Mutating an antibody Fv against a single-stranded DNA-binding protein

The target is a single-stranded DNA-binding protein from Actinomycetes, possibly one domain of it.

Target sequence: MYGKLTERQWKLIAKNPDSYTGRTYVVYGQVTQFDAATGTDAFRANVGGRNLTYEFEYDTNTLLQGDAGRLSDLVQDDEFQAKVTVLGSFSYDTQIGGETTVPLLRVDSIKVL

Starting Fv, numbered sequentially along each chain: VH: QVQLVQSGGGVVQPGRSLKLSCLASGYDFDKSVMNWVKQRPGRGLEWIGRIRISSGRLHYNQDFKDRFTISRDKSKNTLYLQMNSLRPEDTAVYYCARKLPGGFNDWGQGTLVTVSS VL: DIQMTQSPSTLSASVGDRVTITCKASENDDIEVSWYQQKPGKAPKLLIYGDDDLHTGVPSRFSGSGSGTDFTLTISSLQPDDFATYYCGQGINFPYTFGQGTKVEVK

The predicted pose of the binder on its target:
Amino acid sequence: MYGKLTERQWKLIAKNPDSYTGRTYVVYGQVTQFDAATGTDAFRANVGGRNLTYEFEYDTNTLLQGDAGRLSDLVQDDEFQAKVTVLGSFSYDTQIGGETTVPLLRVDSIKVL
Amino acid sequence: QVQLVQSGGGVVQPGRSLKLSCLASGYDFDKSVMNWVKQRPGRGLEWIGRIRISSGRLHYNQDFKDRFTISRDKSKNTLYLQMNSLRPEDTAVYYCARKLPGGFNDWGQGTLVTVSS
Amino acid sequence: DIQMTQSPSTLSASVGDRVTITCKASENDDIEVSWYQQKPGKAPKLLIYGDDDLHTGVPSRFSGSGSGTDFTLTISSLQPDDFATYYCGQGINFPYTFGQGTKVEVK
Repeated sequence: MYGKLTERQWKLIAKNPDSYTGRTYVVYGQVTQFDAATGTDAFRANVGGRNLTYEFEYDTNTLLQGDAGRLSDLVQDDEFQAKVTVLGSFSYDTQIGGETTVPLLRVDSIKVL
Repeated sequence: QVQLVQSGGGVVQPGRSLKLSCLASGYDFDKSVMNWVKQRPGRGLEWIGRIRISSGRLHYNQDFKDRFTISRDKSKNTLYLQMNSLRPEDTAVYYCARKLPGGFNDWGQGTLVTVSS
Repeated sequence: DIQMTQSPSTLSASVGDRVTITCKASENDDIEVSWYQQKPGKAPKLLIYGDDDLHTGVPSRFSGSGSGTDFTLTISSLQPDDFATYYCGQGINFPYTFGQGTKVEVK
């Protein structure tokens, strides 16, 4: 139902998320942004495939979205385990005028760690 | 090196209170998640609750929430367990422990609390 | 709450034996299991986390495995220092829970 990942498998997904659209996994991370700019139904996090010893080891910038009620207990810096569906890639403009592309995941369930 | 040095235990009568202390050193206490764990004599481990030191955010085992309170003093690098309305079944060794995402990495030496009339 | 049930409760073994301890979770809720060693009068010591990852400084004769609700700690060749009580635990779902322990004692 939701597959466990190795770090290598997560890196492969993160490299080309569009190829994994619709697939379901358990991921881990730390919330980097959840505020008015992201809204109540989306947040940004550093994500990895395994529950890591230190939060700085999560290194994949990722956009996560889901039901606002499901996400309501999250705050910035929270570490989490989430069951996700890959939605593909999301691109946004950076402050210096470039474009950044990150994985886009739907949160199907989430636990604060 | 990480050290968790515990104090505050002893023998008390039922209905009384105790406050246990856990002094942390050798790591960034402010960025840690600290826990209390109970072990009755000859028995297994029972999680009491935790606190994220930076925010003060708490989670408790419901079995303890009504009588036990976890707190900290960031300036003293100290974690506390306030135990009220003590009962004979509270007789145990109490450990403080630092949890990292993988598990309970560091443990104090344990503090014996004995509740008897 | 997720109950963690260990077996056996007590295990008699000799130096050099392969020792296997099992831990069963009451439900499959995507937990990760950690394993701890405790000697009399001492605090528990982390051995394995994330089901199968060896904690720093722990001898390679210790290994973990498992999936779903069934998890295993293996000591490939028991050493004198390994006679102790072992606990599994999960630190994903609140409340955090531990198995009841497995005492490994001299045969």

All structures and binding outcomes here are computer predictions from a model of the interface, not measurements.

Step 1. VL Y96, in CDR-L3, only grazes target L113. What does Y96V do?

Prediction: Predicted affinity is essentially unchanged, and the starting design remains the parent sequence, the best so far and the base for the next step. Valine makes no lasting target contact, while VL I92 gains packing against target K111. The aromatic ring appears to contribute little.

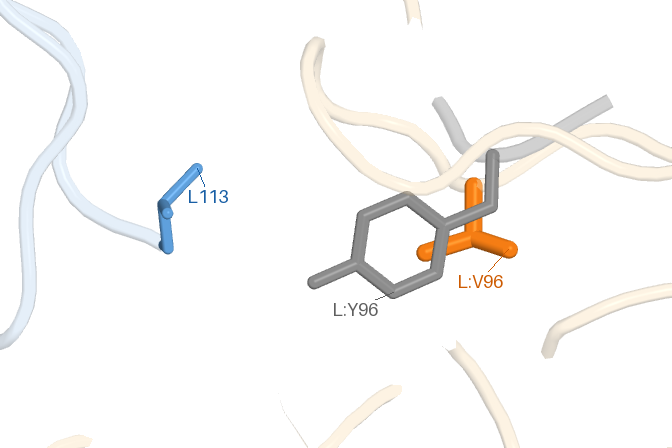
VL Y96V near target L113, with the old side chain gray, the new one orange and target residues blue. These views use one predicted model apiece and draw its polar contacts as dashes; the discussion ignores those that don't recur across predictions.

Step 2. VL D29, in CDR-L1, forms a salt bridge and a backbone hydrogen bond with target K111. How does D29L fare?

Prediction: The variant is a poorer predicted binder and is dropped. The model cannot place it on the target with confidence, so its contacts are unknown. A hydrophobic side chain is plausibly a poor neighbor for the charged lysine.

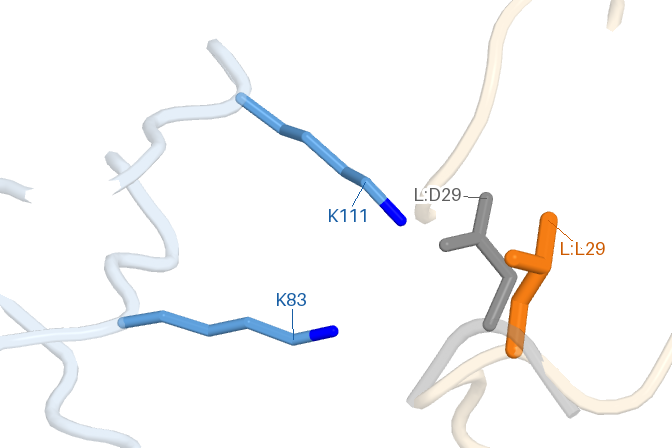
VL D29L with target K83 and K111.

Step 3. VL D29 still pairs with target K111, and VL Y49, in the framework, brushes target T53. What follows from D29N with Y49W?

Prediction: Predicted affinity holds about level, and the parent sequence stays. Asparagine gives up the salt bridge but keeps the backbone hydrogen bond, and tryptophan packs against target L52 and T53. Polarity may matter more than charge at VL 29, although the tryptophan could be masking a loss.

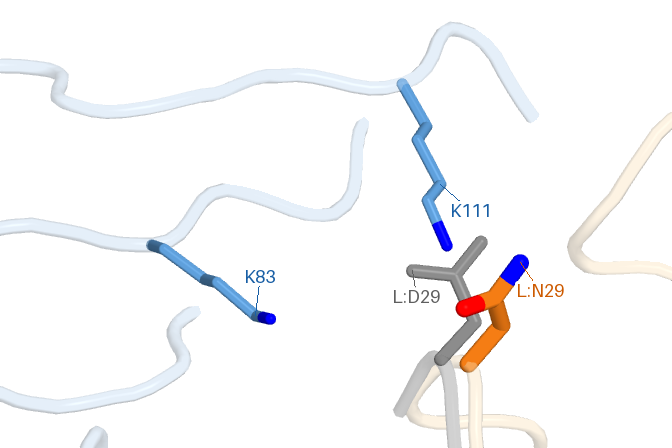
VL D29N with target K83 and K111.

Step 4. VH P101, in CDR-H3, rests against target N51, L52 and T53, and its backbone hydrogen bonds to N51. VL Y49 lies at the edge of T53. What happens with VH P101G and VL Y49H?

Prediction: Predicted affinity increases greatly, and this becomes the parent sequence. Glycine forms a backbone-to-backbone hydrogen bond with target T53, and VH R52 gains packing against target E79. The histidine, like the tyrosine, hardly reaches T53. Glycine has the backbone NH that proline lacks and may let the loop settle closer, but the paired mutations share the credit.

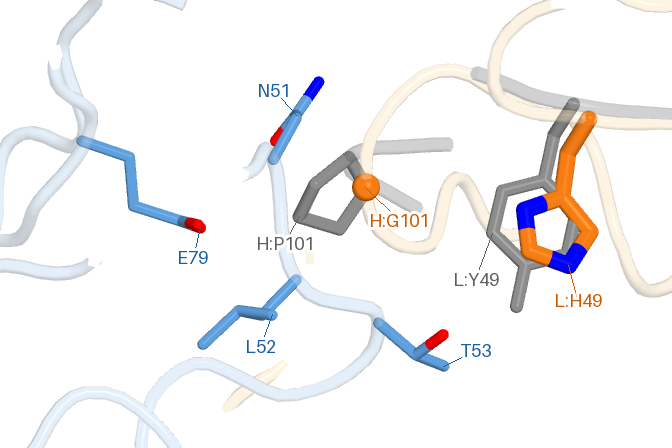
VH P101G and VL Y49H with target N51, L52, T53 and E79.

Step 5. Neither VH S55, in CDR-H2, nor VH N105, in CDR-H3, holds a contact with the target. What do S55T and N105H do?

Prediction: The result is a better predicted binder, and both mutations join the parent sequence. Threonine lightly touches target Q76 and D77, and histidine does the same at T53. VH R52 trades its packing on target E79 for a salt bridge to E55, while VL E32 loses a hydrogen bond to target Y28. The gain may be indirect and cannot be assigned to either mutation.

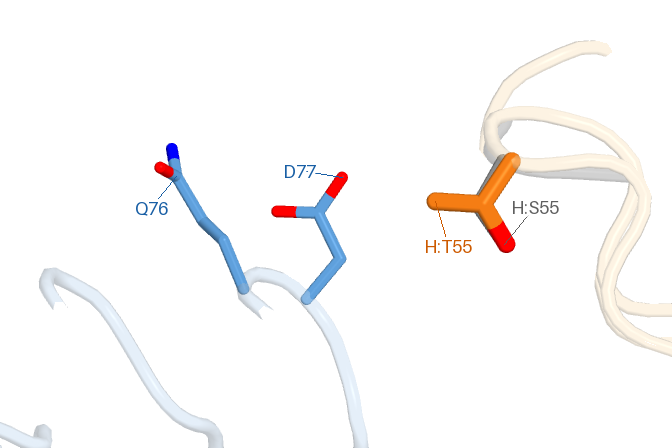
VH S55T with target Q76 and D77.

Step 6. VH R57, in CDR-H2, forms salt bridges with target D73 and D78, hydrogen bonds to the D73 backbone and lies against V75. VL D52, in CDR-L2, now only skims target R50. What is the effect of VH R57D with VL D52N?

Prediction: There is little change in predicted affinity, so the parent sequence stands. The new aspartate sits near the like charge of target D78, and the asparagine remains marginal at target R50. VH R52 also loses bonds to target E55 and the D77 backbone. These contacts do not explain the level result, which suggests that positive charge at VH 57 is dispensable.

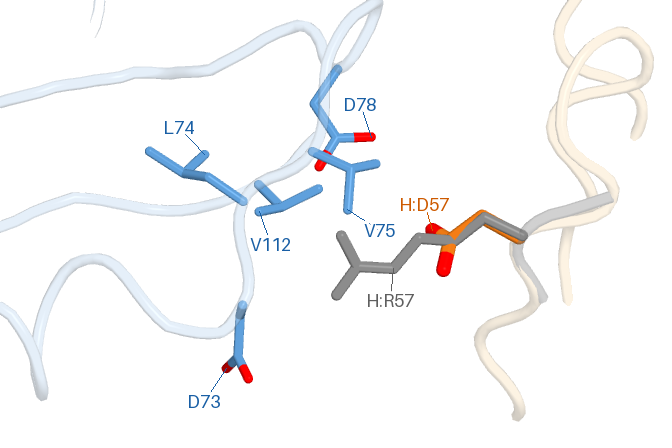
VH R57D with target D73, V75 and D78.

Step 7. VH G101 bonds to the backbone of target T53, while VH F104, also in CDR-H3, has no stable target contact. How does G101P with F104L compare?

Prediction: Predicted affinity decreases sharply, and neither mutation is kept. Proline touches target L52 through E55, Y58 and E79, but the backbone bond is gone and VH L100 loses its packing on T53. Leucine at VH 104 stays off the target. Broader contact apparently fails to replace the backbone pairing, though F104L could also disturb the loop.

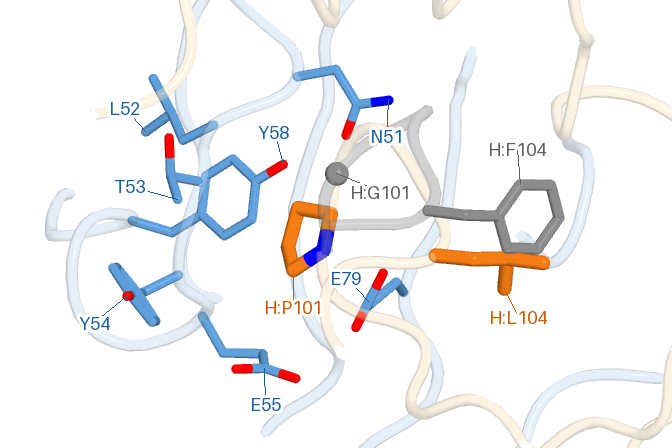
VH G101P and F104L with target L52, T53, Y54, E55, Y58 and E79.

Step 8. VL F94, in CDR-L3, packs against target V112, and VH G101 pairs with target T53. What comes of VH G101P with VL F94L?

Prediction: This is a much poorer predicted binder, and the parent sequence is retained. Proline lies against target N51, L52 and T53 without the backbone bond, and the shorter leucine loses hold of V112. Both proline variants fall despite carrying VL H49, which points toward glycine as the useful change in step 4, although each has a second mutation.

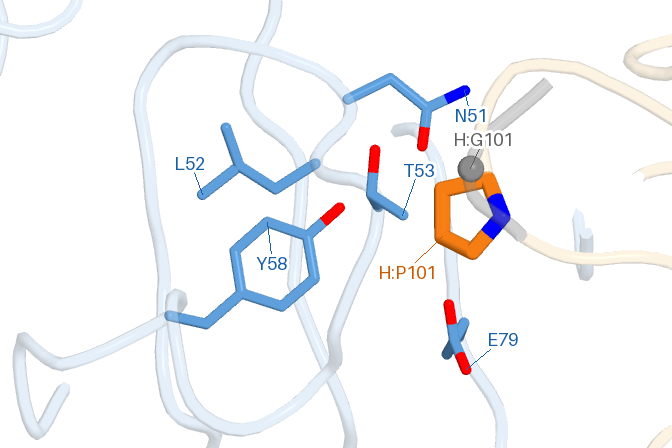
VH G101P with target N51, L52 and T53.

Step 9. VH T55 sits at the fringe of target Q76 and D77, and VH L100, in CDR-H3, packs against target T53 and Y54. What do T55N and L100A bring?

Prediction: Predicted affinity decreases, and the pair is set aside. Asparagine gains hydrogen bonds to target D78 and the Q76 backbone. Alanine, however, reaches only T53, and VH G101 loses its backbone bond. The bulk of leucine probably helps seat the loop, and the new polar contacts do not appear to compensate.

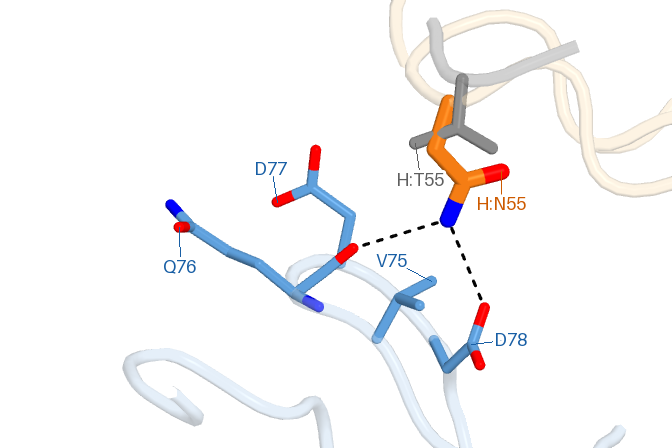
VH T55N with target Q76, D77 and D78.

Step 10. VH L100 lies against target T53 and Y54, and VL F94 against target V112. What happens with VH L100K and VL F94L?

Prediction: A large decrease in predicted affinity leaves the parent sequence in place. Lysine keeps the packing and hydrogen bonds to the T53 backbone, but VH G101 loses its own bond there. Leucine at VL 94 scarcely reaches V112, and VH R52 trades salt bridges with target E55 and E79 for one with D78. A shifted CDR-H3, thinner hydrophobic packing or both may be responsible.

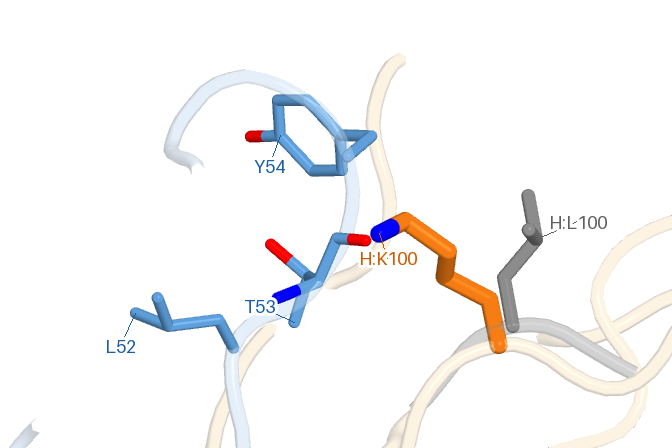
VH L100K with target L52, T53 and Y54.

Step 11. VH K31, in CDR-H1, makes glancing contact with target E55, and VH G101 holds the backbone of target T53. How do K31R and G101R fare?

Prediction: The variant is a far poorer predicted binder and is not kept. Arginine at VH 31 remains peripheral. At VH 101 it packs against target N51, L52, T53, E55 and Y58, hydrogen bonds to Y58 and forms a salt bridge with E79. Yet the T53 backbone bond disappears, suggesting that close approach of the main chain matters more than added side-chain contacts.

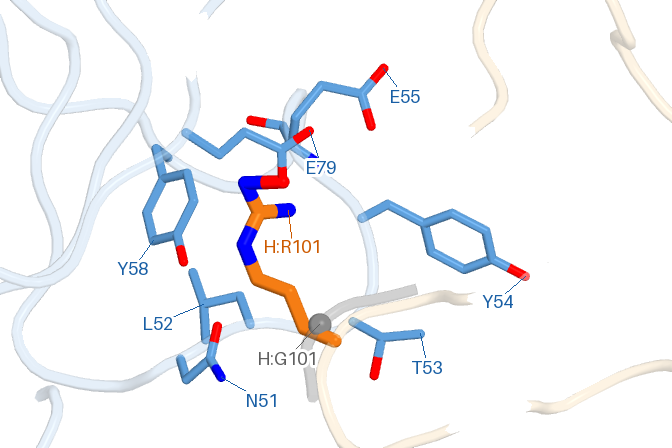
VH G101R with target N51, L52, T53, E55, Y58 and E79.

Step 12. VH R98, at the base of CDR-H3, has no persistent target contact, whereas VH G101 bonds to target T53. What is the result of R98K with G101S?

Prediction: Predicted affinity decreases steeply, so the parent sequence carries on. Lysine also stays off the target, and serine touches target N51 and T53 without the backbone bond. Even a small side chain may be too much at VH 101, though R98K may contribute to the loss.

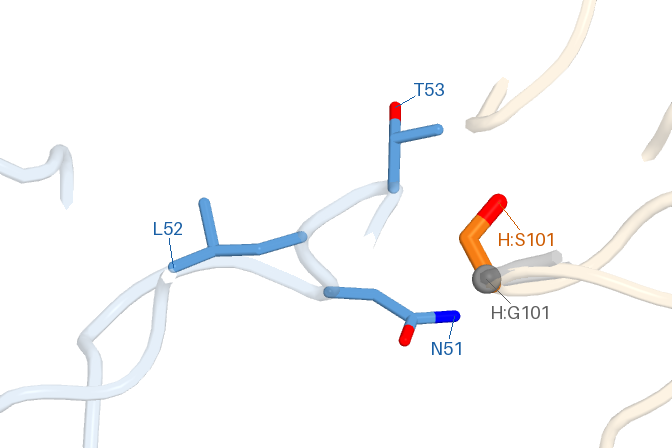
VH G101S with target N51, L52 and T53.

Step 13. VH R98 makes no regular contact with the target. What does R98S do alone?

Prediction: It gives a poorer predicted binder and is discarded. Serine makes no target contact either, and VL E32 regains its hydrogen bond to target Y28, so the contacts do not account for the decrease. Arginine at this position often supports the shape of CDR-H3 and may do so here.

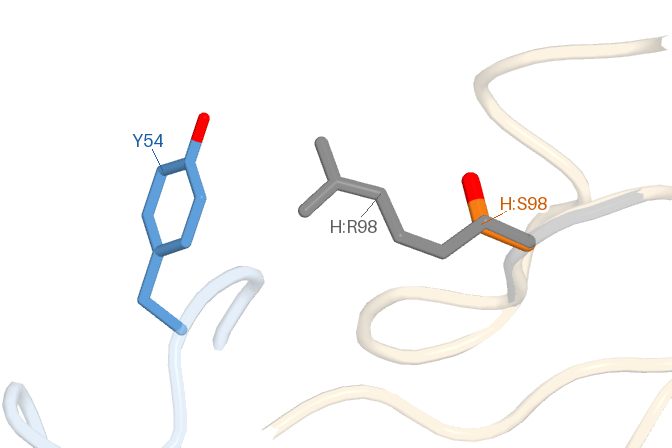
VH R98S with target Y54.

Step 14. VH H105 just reaches target T53, and VL I92, in CDR-L3, packs against target L113. What follows from VH H105K with VL I92D?

Prediction: Predicted affinity decreases markedly, and both mutations are left behind. Lysine hydrogen bonds to target Y54. Aspartate still lies against L113, but VL E32 loses its packing and hydrogen bond with target N51. A negative charge beside a hydrophobic leucine is a likely cost, though the mutations are not separated.

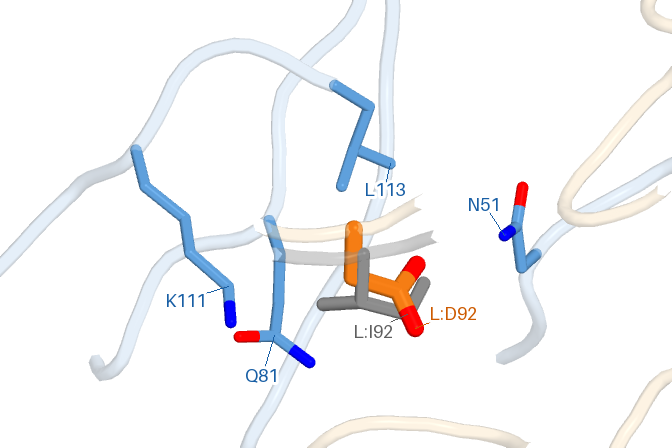
VL I92D with target N51, Q81, K111 and L113.

Step 15. VH G101 pairs with the backbone of target T53, and VL I92 rests on target L113. How does VH G101F with VL I92V compare?

Prediction: This is a considerably poorer predicted binder, and the parent sequence is unchanged. Valine preserves the L113 contact. Phenylalanine packs against target L52 and F56 but forfeits the T53 backbone bond, as every replacement for this glycine does, making it the likelier cause.

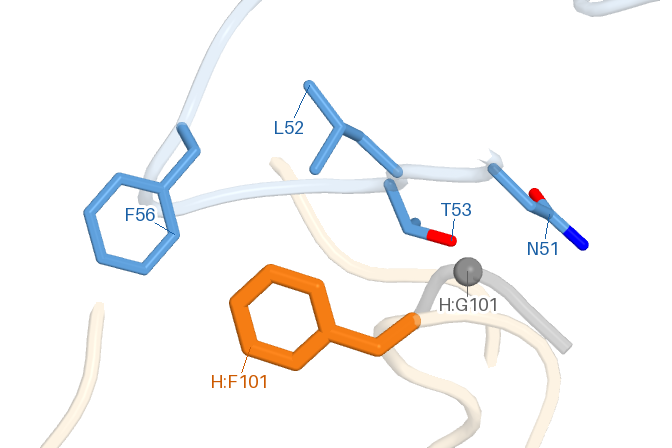
VH G101F with target L52, T53 and F56.

Step 16. VH R57 forms salt bridges with target D73 and D78, bonds to the D73 backbone and packs against V75. What does R57H do?

Prediction: Predicted affinity increases, and the mutation enters the parent sequence. Histidine keeps the backbone bond, hydrogen bonds to both aspartates and packs against D73 and V75. VH R52 shifts its salt bridge from target E55 to D78, and VH H59 gains a hydrogen bond to target D73. The compact ring probably lets its neighbors fit this acidic patch more closely.

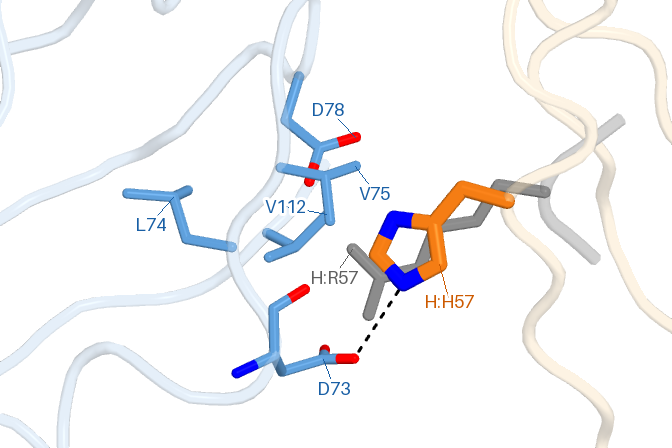
VH R57H with target D73, V75 and D78.

The best design overall carries VH S55T, R57H, P101G and N105H with VL Y49H. It is a far better predicted binder than the starting Fv, and its interface is modelled with confidence.

Final sequence: VH: QVQLVQSGGGVVQPGRSLKLSCLASGYDFDKSVMNWVKQRPGRGLEWIGRIRISTGHLHYNQDFKDRFTISRDKSKNTLYLQMNSLRPEDTAVYYCARKLGGGFHDWGQGTLVTVSS VL: DIQMTQSPSTLSASVGDRVTITCKASENDDIEVSWYQQKPGKAPKLLIHGDDDLHTGVPSRFSGSGSGTDFTLTISSLQPDDFATYYCGQGINFPYTFGQGTKVEVK

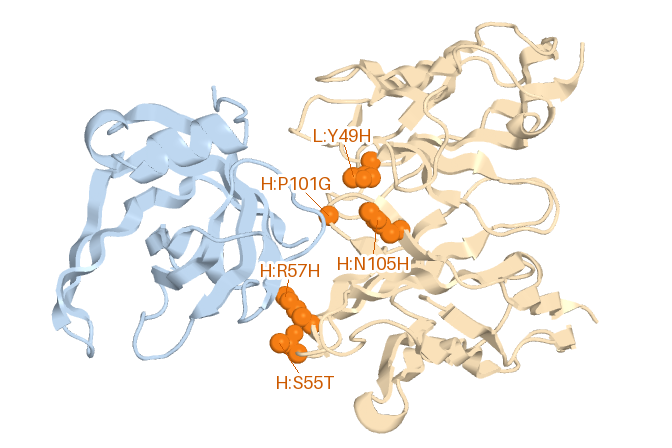
The final complex, with the target pale blue, the Fv pale orange and side chains that differ from the start as orange spheres.

Against target N51 to Y54, the predictions favor glycine at VH 101 for backbone pairing with T53, leucine at VH 100 for packing, and arginine at VH 98, probably as loop support. They argue against proline or any tested side chain at VH 101, even one that adds contacts, although those mutations always come with a partner. VL E32 supplies a further hydrogen bond to target N51.

At the acidic patch of target D73, D77, D78 and E79, the predictions favor hydrogen bond donors from CDR-H2. Histidine is preferred to arginine at VH 57, with VH S54 and H59 adding hydrogen bonds, T55 packing and R52 providing the salt bridges.

At the other end of the site, the favored design meets target K83 and K111 with polar or acidic residues at VL 29, 30 and 93. It covers target V112 and L113 with hydrophobic VL I92 and F94, while VH R50 bonds to the L113 backbone. The predictions advise against leucine at VL 29 and, less certainly because the mutations are paired, against negative charge at VL 92 or a smaller side chain at VL 94.